The starting design is a nanobody set against helices of an Hpt protein from Tepidicaulis. Structures and binding changes alike are computed predictions, and nothing here is measured. Residues are numbered sequentially along each chain, not by an antibody scheme.

Target sequence: MAFVKGFGMKDMSIASEAEALAGLNGFSGEAGRPVDLVHLSRYTMGDRNLESELLGLFRQQARVYVSRMRDAESDQDWHRAAHSLKGSAKAVGAWAVASVCEEAESLGAGAQDARLKAIGEIEAQLDTATAYIDLLLAS

Starting binder: QVQLVETGGGLVQPGGSLRLSCTASGFTSSDDLMTWYRQAPGKQRELVAVILRSNGRTNYTDSVRGRFTISRDNTKNMVYLQMNSLKPEDTAVYYCNVLGSSSWGQGTQVTVSS

This is the structural model for those sequences.
Amino acid sequence: MAFVKGFGMKDMSIASEAEALAGLNGFSGEAGRPVDLVHLSRYTMGDRNLESELLGLFRQQARVYVSRMRDAESDQDWHRAAHSLKGSAKAVGAWAVASVCEEAESLGAGAQDARLKAIGEIEAQLDTATAYIDLLLAS
Amino acid sequence: QVQLVETGGGLVQPGGSLRLSCTASGFTSSDDLMTWYRQAPGKQRELVAVILRSNGRTNYTDSVRGRFTISRDNTKNMVYLQMNSLKPEDTAVYYCNVLGSSSWGQGTQVTVSS
């Protein structure tokens, strides 16, 4: 069962595509894992120690960026914090976190209710990604 | 926005050595994995070597392991690639980057030819 629309099956080897889809099947009933391990492994060249270091850094840094968003005194501070968290999430393949950060980037100070809602959405996605990262680092 | 400047390329005979330098600016503390890539004529850009800025841990693609050494100087925001025992197959434009960035420098040409 394929949940990912627009995925380019023609441009990948059958074995490589099967491996990517098997990674997705490790999460019950959904197409995406909280962290895209195929993406991460490509850039670490399969080094489990590098993966662990990057995942740990993301988990640690994400808390700092959310705190900066919550405490932002200017639109620039808000934008920078959201942008930095988005970049950190993209680096490790936490695509859902990156998506909610992208939606949050442009919210101005005049939209404080929207900002509070965005922080809540970001924290929910981070909790999911963090729980997954904790499982990966414990094994 | 990350800005990357690669230097140190040149023409060298097989068995020779070159040292590439990469100056990176404009990155955030989340940009921890520094990388070297290369792109040979008619081929896709491929990852060559990686280093974590935070602790200096490295890895290499198999074709360069034992011949290339990646290193960094965090105080100068520089990453280096020492290339020894160069082969014609190492001929490429070499690029540095950070994981998660879509910005690229112009690269530096390395040509290994007799």

In the binder's CDR1, S29 hydrogen-bonds to target Q61 and Y65, S30 rests on target S88, D32 on target L57, and L33 on target Y43 and L54. In CDR2, L52 lies against target L50, E53 and L54, while N55 hydrogen-bonds to target E53 and R57 forms a salt bridge with it. Binder L47, V50 and N59 gather around target M45, and L99 in CDR3 touches target Y43 and A91.

All mutations are in the binder. Each design is compared with the parent sequence, the best so far, and replaces it only if predicted to improve on it.

If S30G+D32L+S54E goes into the binder, is the complex more or less stable?

Prediction: More stable. G30 makes a backbone hydrogen bond with target S88, where serine only rested. L32 packs against target L54, and E54, unlike the serine before it, reaches target L57. Taking a charge off a leucine-rich surface plausibly helps, though no mutation can be credited alone. All three carry forward.

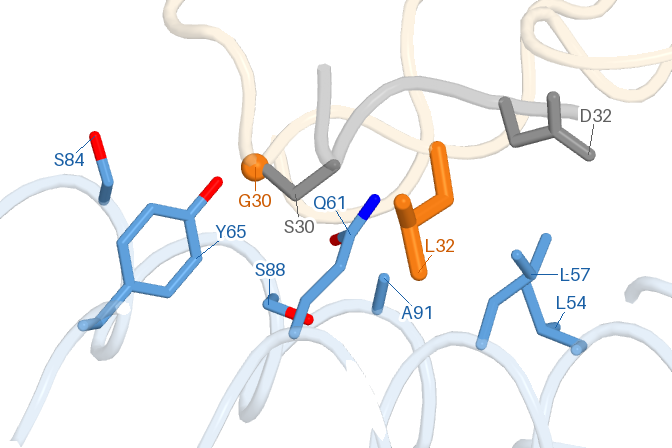
S30G and D32L are shown with target L54, L57 and S88, with old side chains gray, new ones orange and target residues blue. Dashes in these pictures mark polar contacts in a single prediction; the description keeps to bonds found in a majority of the models.

Claim: L33F gives a better binder than the parent sequence. Agree or disagree?

Prediction: Disagree; it binds far worse. Leucine sits on target Y43, whereas the ring meets target L54 and A91. The binder shifts, and S29, L32 and L52 all lose contacts, suggesting that the ring fits only at its neighbors' expense.

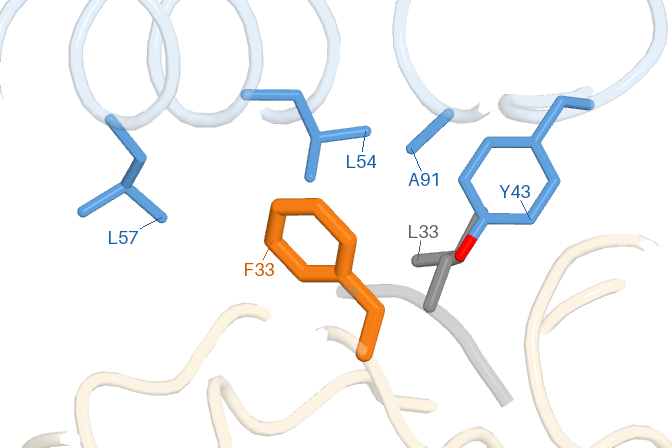
L33F is shown with target Y43, L54 and A91.

Would S29F+L32Q+L99S make the binder better?

Prediction: Probably not; it looks far worse. No reliable binding position emerges, so new contacts cannot be read. The mutations remove the serine that bonds to target Y65 and make two packing leucines polar, but their separate effects are unknown.

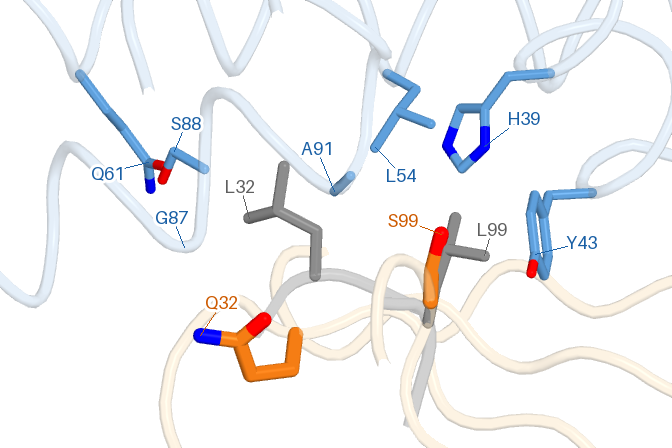
L99S and L32Q are shown with target Y43, L54 and A91.

In which direction does L32F+E54D+R57N shift affinity?

Prediction: Sharply downward. F32 keeps target L54 and adds F58, Q61 and S88, and D54 still touches target L57. N57, however, replaces the salt bridge to target E53 with a hydrogen bond and leaves target L50. Losing arginine's charge and reach may be the cost, though the ring could also be a poor fit.

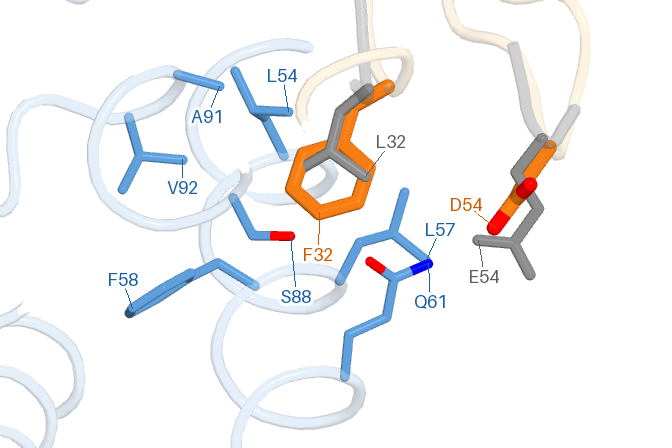
L32F and E54D are shown with target L54, L57, F58 and Q61.

Does G30P+D31I+S102D make the binder less effective?

Prediction: No, more effective. P30 gives up glycine's backbone bond to pack against target Q61, Y65 and S84. S29 loses its bond to target Y65, but T28 gains bonds to target H83 and S84. Positions 31 and 102 have no lasting contact before or after. Proline may fill this surface and stiffen the loop, although its share is not isolated. This becomes the parent sequence.

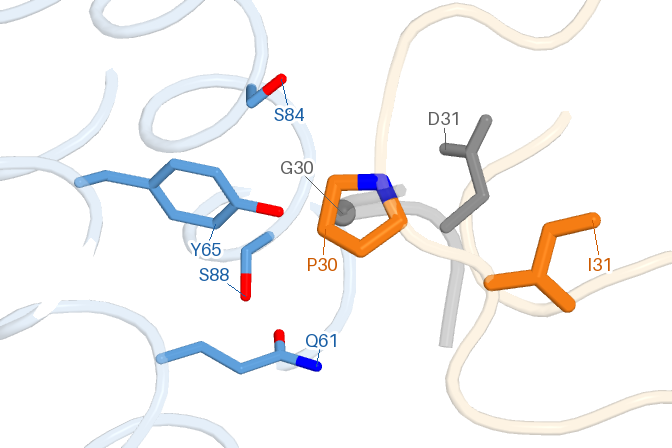
G30P and D31I are shown with target Q61, Y65 and S84.

With V50I, is the complex more or less stable?

Prediction: Less stable. Valine packs on target M45, while isoleucine meets target T44 and L50 instead. In this parent sequence, the extra carbon seems to come at the price of a useful methionine contact.

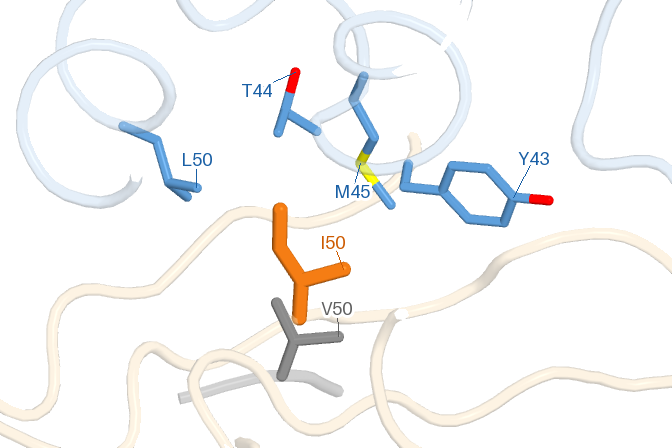
V50I is shown with target T44, M45 and L50.

Claim: L99G improves on the parent sequence. Agree or disagree?

Prediction: Agree, it binds better. Leucine's packing against target Y43, L54 and A91 disappears, and the binder settles differently, with the G99 backbone bonded to that of target S88. T28 trades target H83 and S84 for R68 and R80, and the S29 backbone also bonds to target R68. Removing the side chain probably lets the main chain approach the helix. L99G is kept.

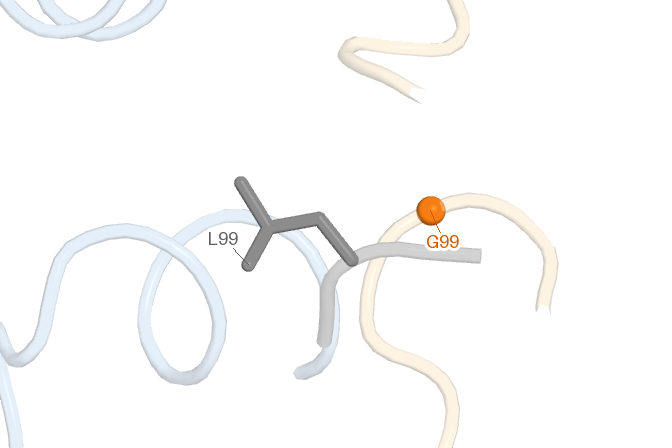
L99G is shown with the old binder laid onto the new pose and no target residue close enough to draw.

Would G26P+L32V+N55V make the binder better?

Prediction: Probably not; it looks much worse. L32 now nestles among target L54, L57, F58 and S88, and the shorter valine holds none of them. V55 cannot keep asparagine's hydrogen bond to target E53, and P26 loses a faint contact with target R80. The binder moves and both bonds to target R68 break, so the damage is probably spread over several sites.

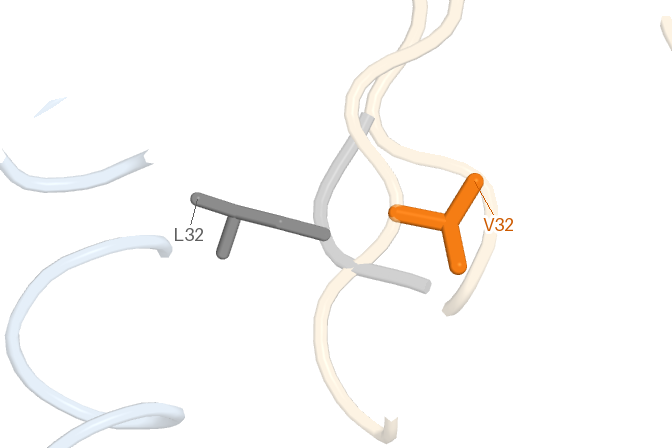
L32V is shown with the old binder laid onto the new pose and no target residue near enough to appear.

Which way does L33F shift affinity in the current parent sequence?

Prediction: Downward. Both side chains touch target Y43, L54 and A91, but with the ring, T28, S29 and P30 turn to target S84 and the bonds to target R68 vanish. The added bulk again seems to displace nearby residues.

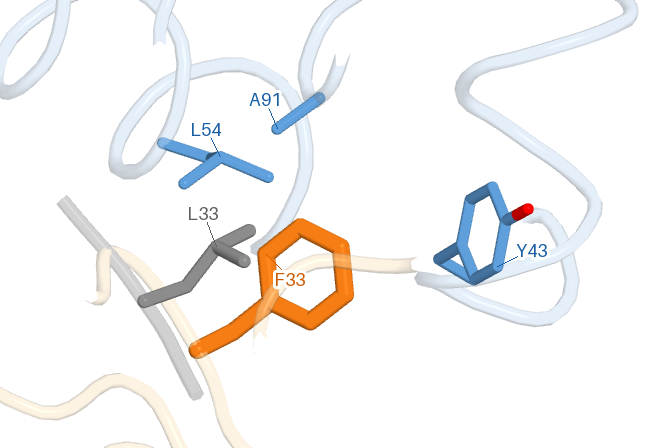
L33F is shown beside target Y43, L54 and A91.

Does N59Y make the binder less effective?

Prediction: Yes, far less effective, and the binder cannot be placed with confidence. Asparagine bonds to the backbone of target T44 and rests on target M45. Tyrosine is probably too long to reproduce that close fit.

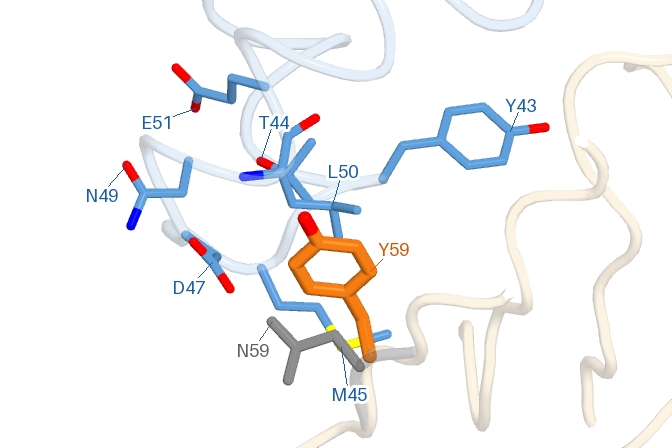
N59Y is shown laid onto the earlier design's pose, with target T44, M45 and D47.

If S29A+P30S+E54D goes in, is the complex more or less stable?

Prediction: Much less stable. A29 loses the backbone bond to target R68. S30 only grazes target G87, where proline covered target Q61, V64 and Y65, and D54 hardly reaches target L57. T28 and G99 lose their bonds too, suggesting that smaller side chains loosen the wider interface.

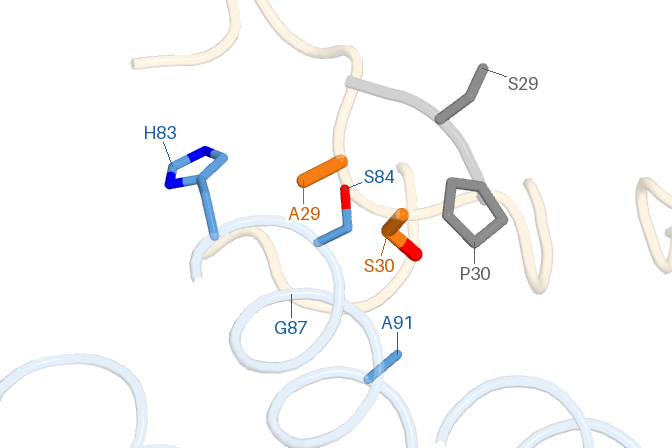
P30S and S29A are shown with the old binder laid onto the new pose, near target H83, S84 and G87.

Claim: L33A+T35D+L52F gives a better binder. Agree or disagree?

Prediction: Disagree; it binds far worse, with no dependable placement. Alanine removes most of a side chain that packs on target Y43, L54 and A91, aspartate brings charge beside target Y43, and phenylalanine adds bulk at target L50 and L57. Any of these could disturb the hydrophobic contact.

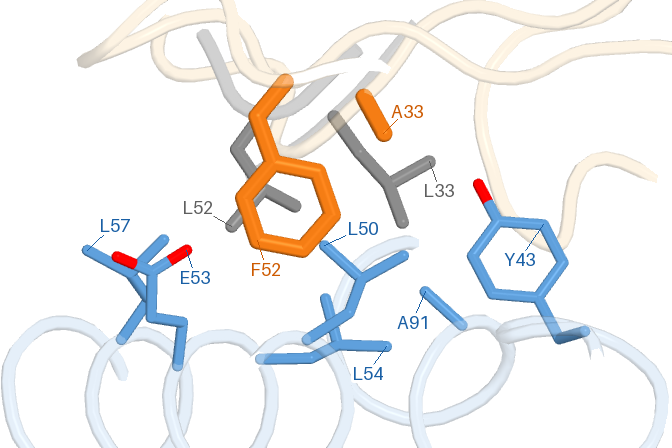
L52F and L33A are shown with target Y43, L50, L54 and L57.

Would V50I+G99K+G100N make the binder better?

Prediction: Probably not; it looks much worse, and how it would sit is uncertain. In the parent sequence, V50 only brushes the target, G99 bonds to target S88, and G100 skims target Y43, G87, K90 and A91. Side chains on these glycines may block that close approach, though the effects are not separated.

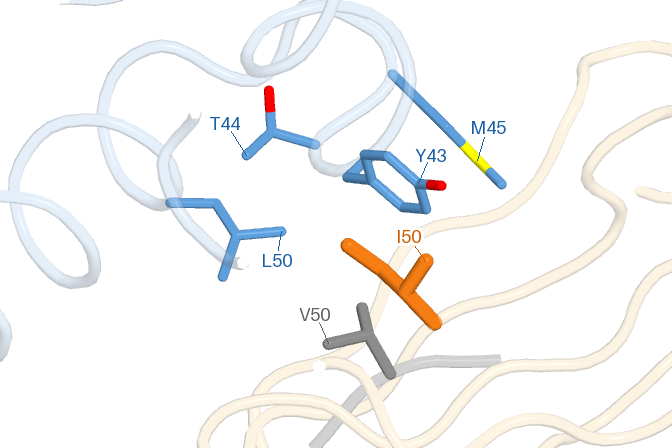
V50I is shown with target Y43, M45 and L50.

In which direction does T28G shift affinity?

Prediction: Steeply downward. Threonine hydrogen-bonds to target R68 and packs against target R80, while glycine offers only a backbone bond to target S84. This single mutation suggests that the small, branched, polar side chain anchors CDR1.

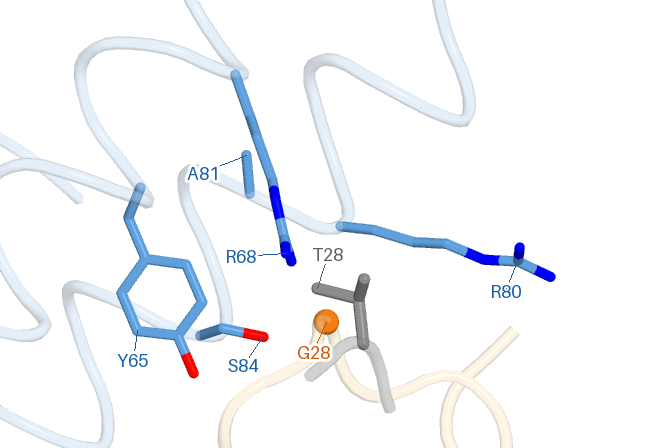
T28G is shown with target R68, R80 and S84.

Does T28S+P30S+G100S make the binder less effective?

Prediction: Yes, much less effective. S28 keeps a hydroxyl but holds neither target arginine, S30 retains none of proline's contacts and rests on target S84, and S100 touches only lightly, as glycine did. Hydrogen bonds from S29, G99 and S101 also go. Serine may lack the shape and rigidity that hold CDR1 in place.

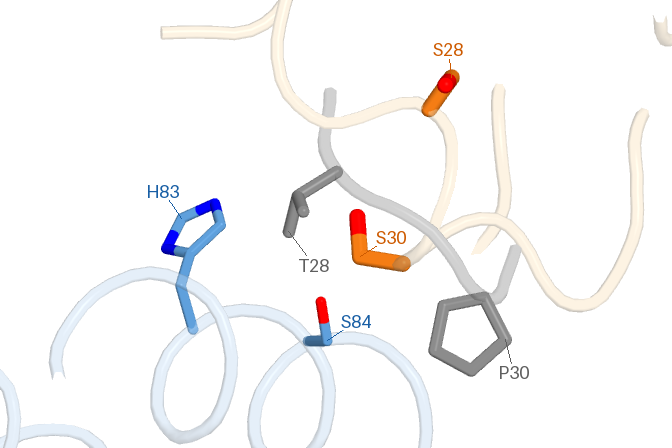
P30S and T28S are shown with the old binder laid onto the new pose, near target H83 and S84.

With L33I, is the complex more or less stable?

Prediction: Far less stable. Isoleucine keeps target Y43 but loses L54 and A91, and the CDR1 bonds to target R68 break. New contacts from L32 and N59 do not compensate. The two side chains are the same size, so branching next to the backbone is the likely problem.

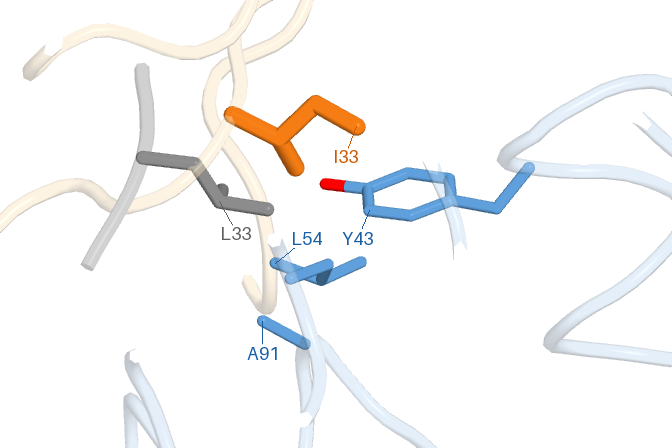
L33I is shown with target Y43, L54 and A91.

Claim: V50I alone improves on the current parent sequence. Agree or disagree?

Prediction: Agree, it binds better. Valine makes only glancing contact with target Y43, M45 and L50, whereas isoleucine packs against target Y43 and M45. The same mutation was unfavorable before L99G repositioned the binder, which probably opened a gap for the extra carbon to fill. V50I is kept.

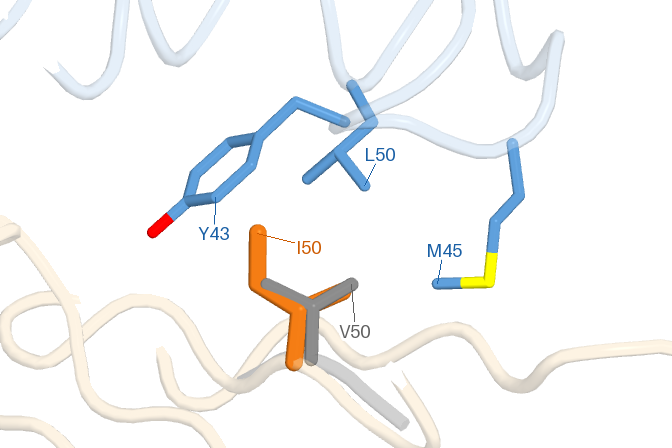
V50I is shown beside target Y43, M45 and L50.

This last design is the best overall, with a confidently modelled interface and far better predicted binding than the start. It carries S30P+D31I+D32L+V50I+S54E+L99G+S102D.

Final binder: QVQLVETGGGLVQPGGSLRLSCTASGFTSPILLMTWYRQAPGKQRELVAIILRENGRTNYTDSVRGRFTISRDNTKNMVYLQMNSLKPEDTAVYYCNVGGSDSWGQGTQVTVSS

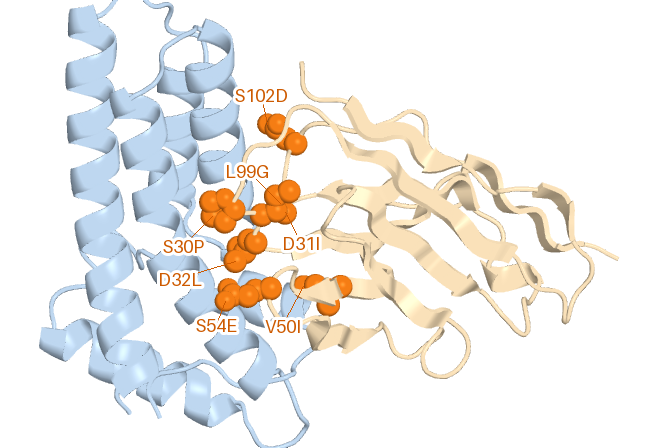
The whole final complex is shown with the target pale blue, the binder pale orange and the side chains that differ from the start as orange spheres.

The predictions favor closely fitted aliphatic side chains over this target's hydrophobic surface: binder L32 against target L54, L57 and F58, L33 on target Y43, and L52 on target L50. Target Y43 and M45 suit isoleucine at binder position 50, provided position 99 is already glycine. That glycine lets the backbone bond to target S88. CDR1 does best with threonine at 28, beside target Y65 and R80, and proline at 30, on target Q61, V64 and Y65.

Around these, the favored design has polar partners: binder N55 and R57 for target E53, N59 for the target T44 backbone, and D102, which ends up salt-bridged to target K86 and K90, though it is never tested alone. The predictions argue against phenylalanine or isoleucine at 33, tyrosine at 59 and glycine at 28. Less directly, they discourage shrinking 30 or 32, removing the charge at 57, or adding side chains at 99 and 100.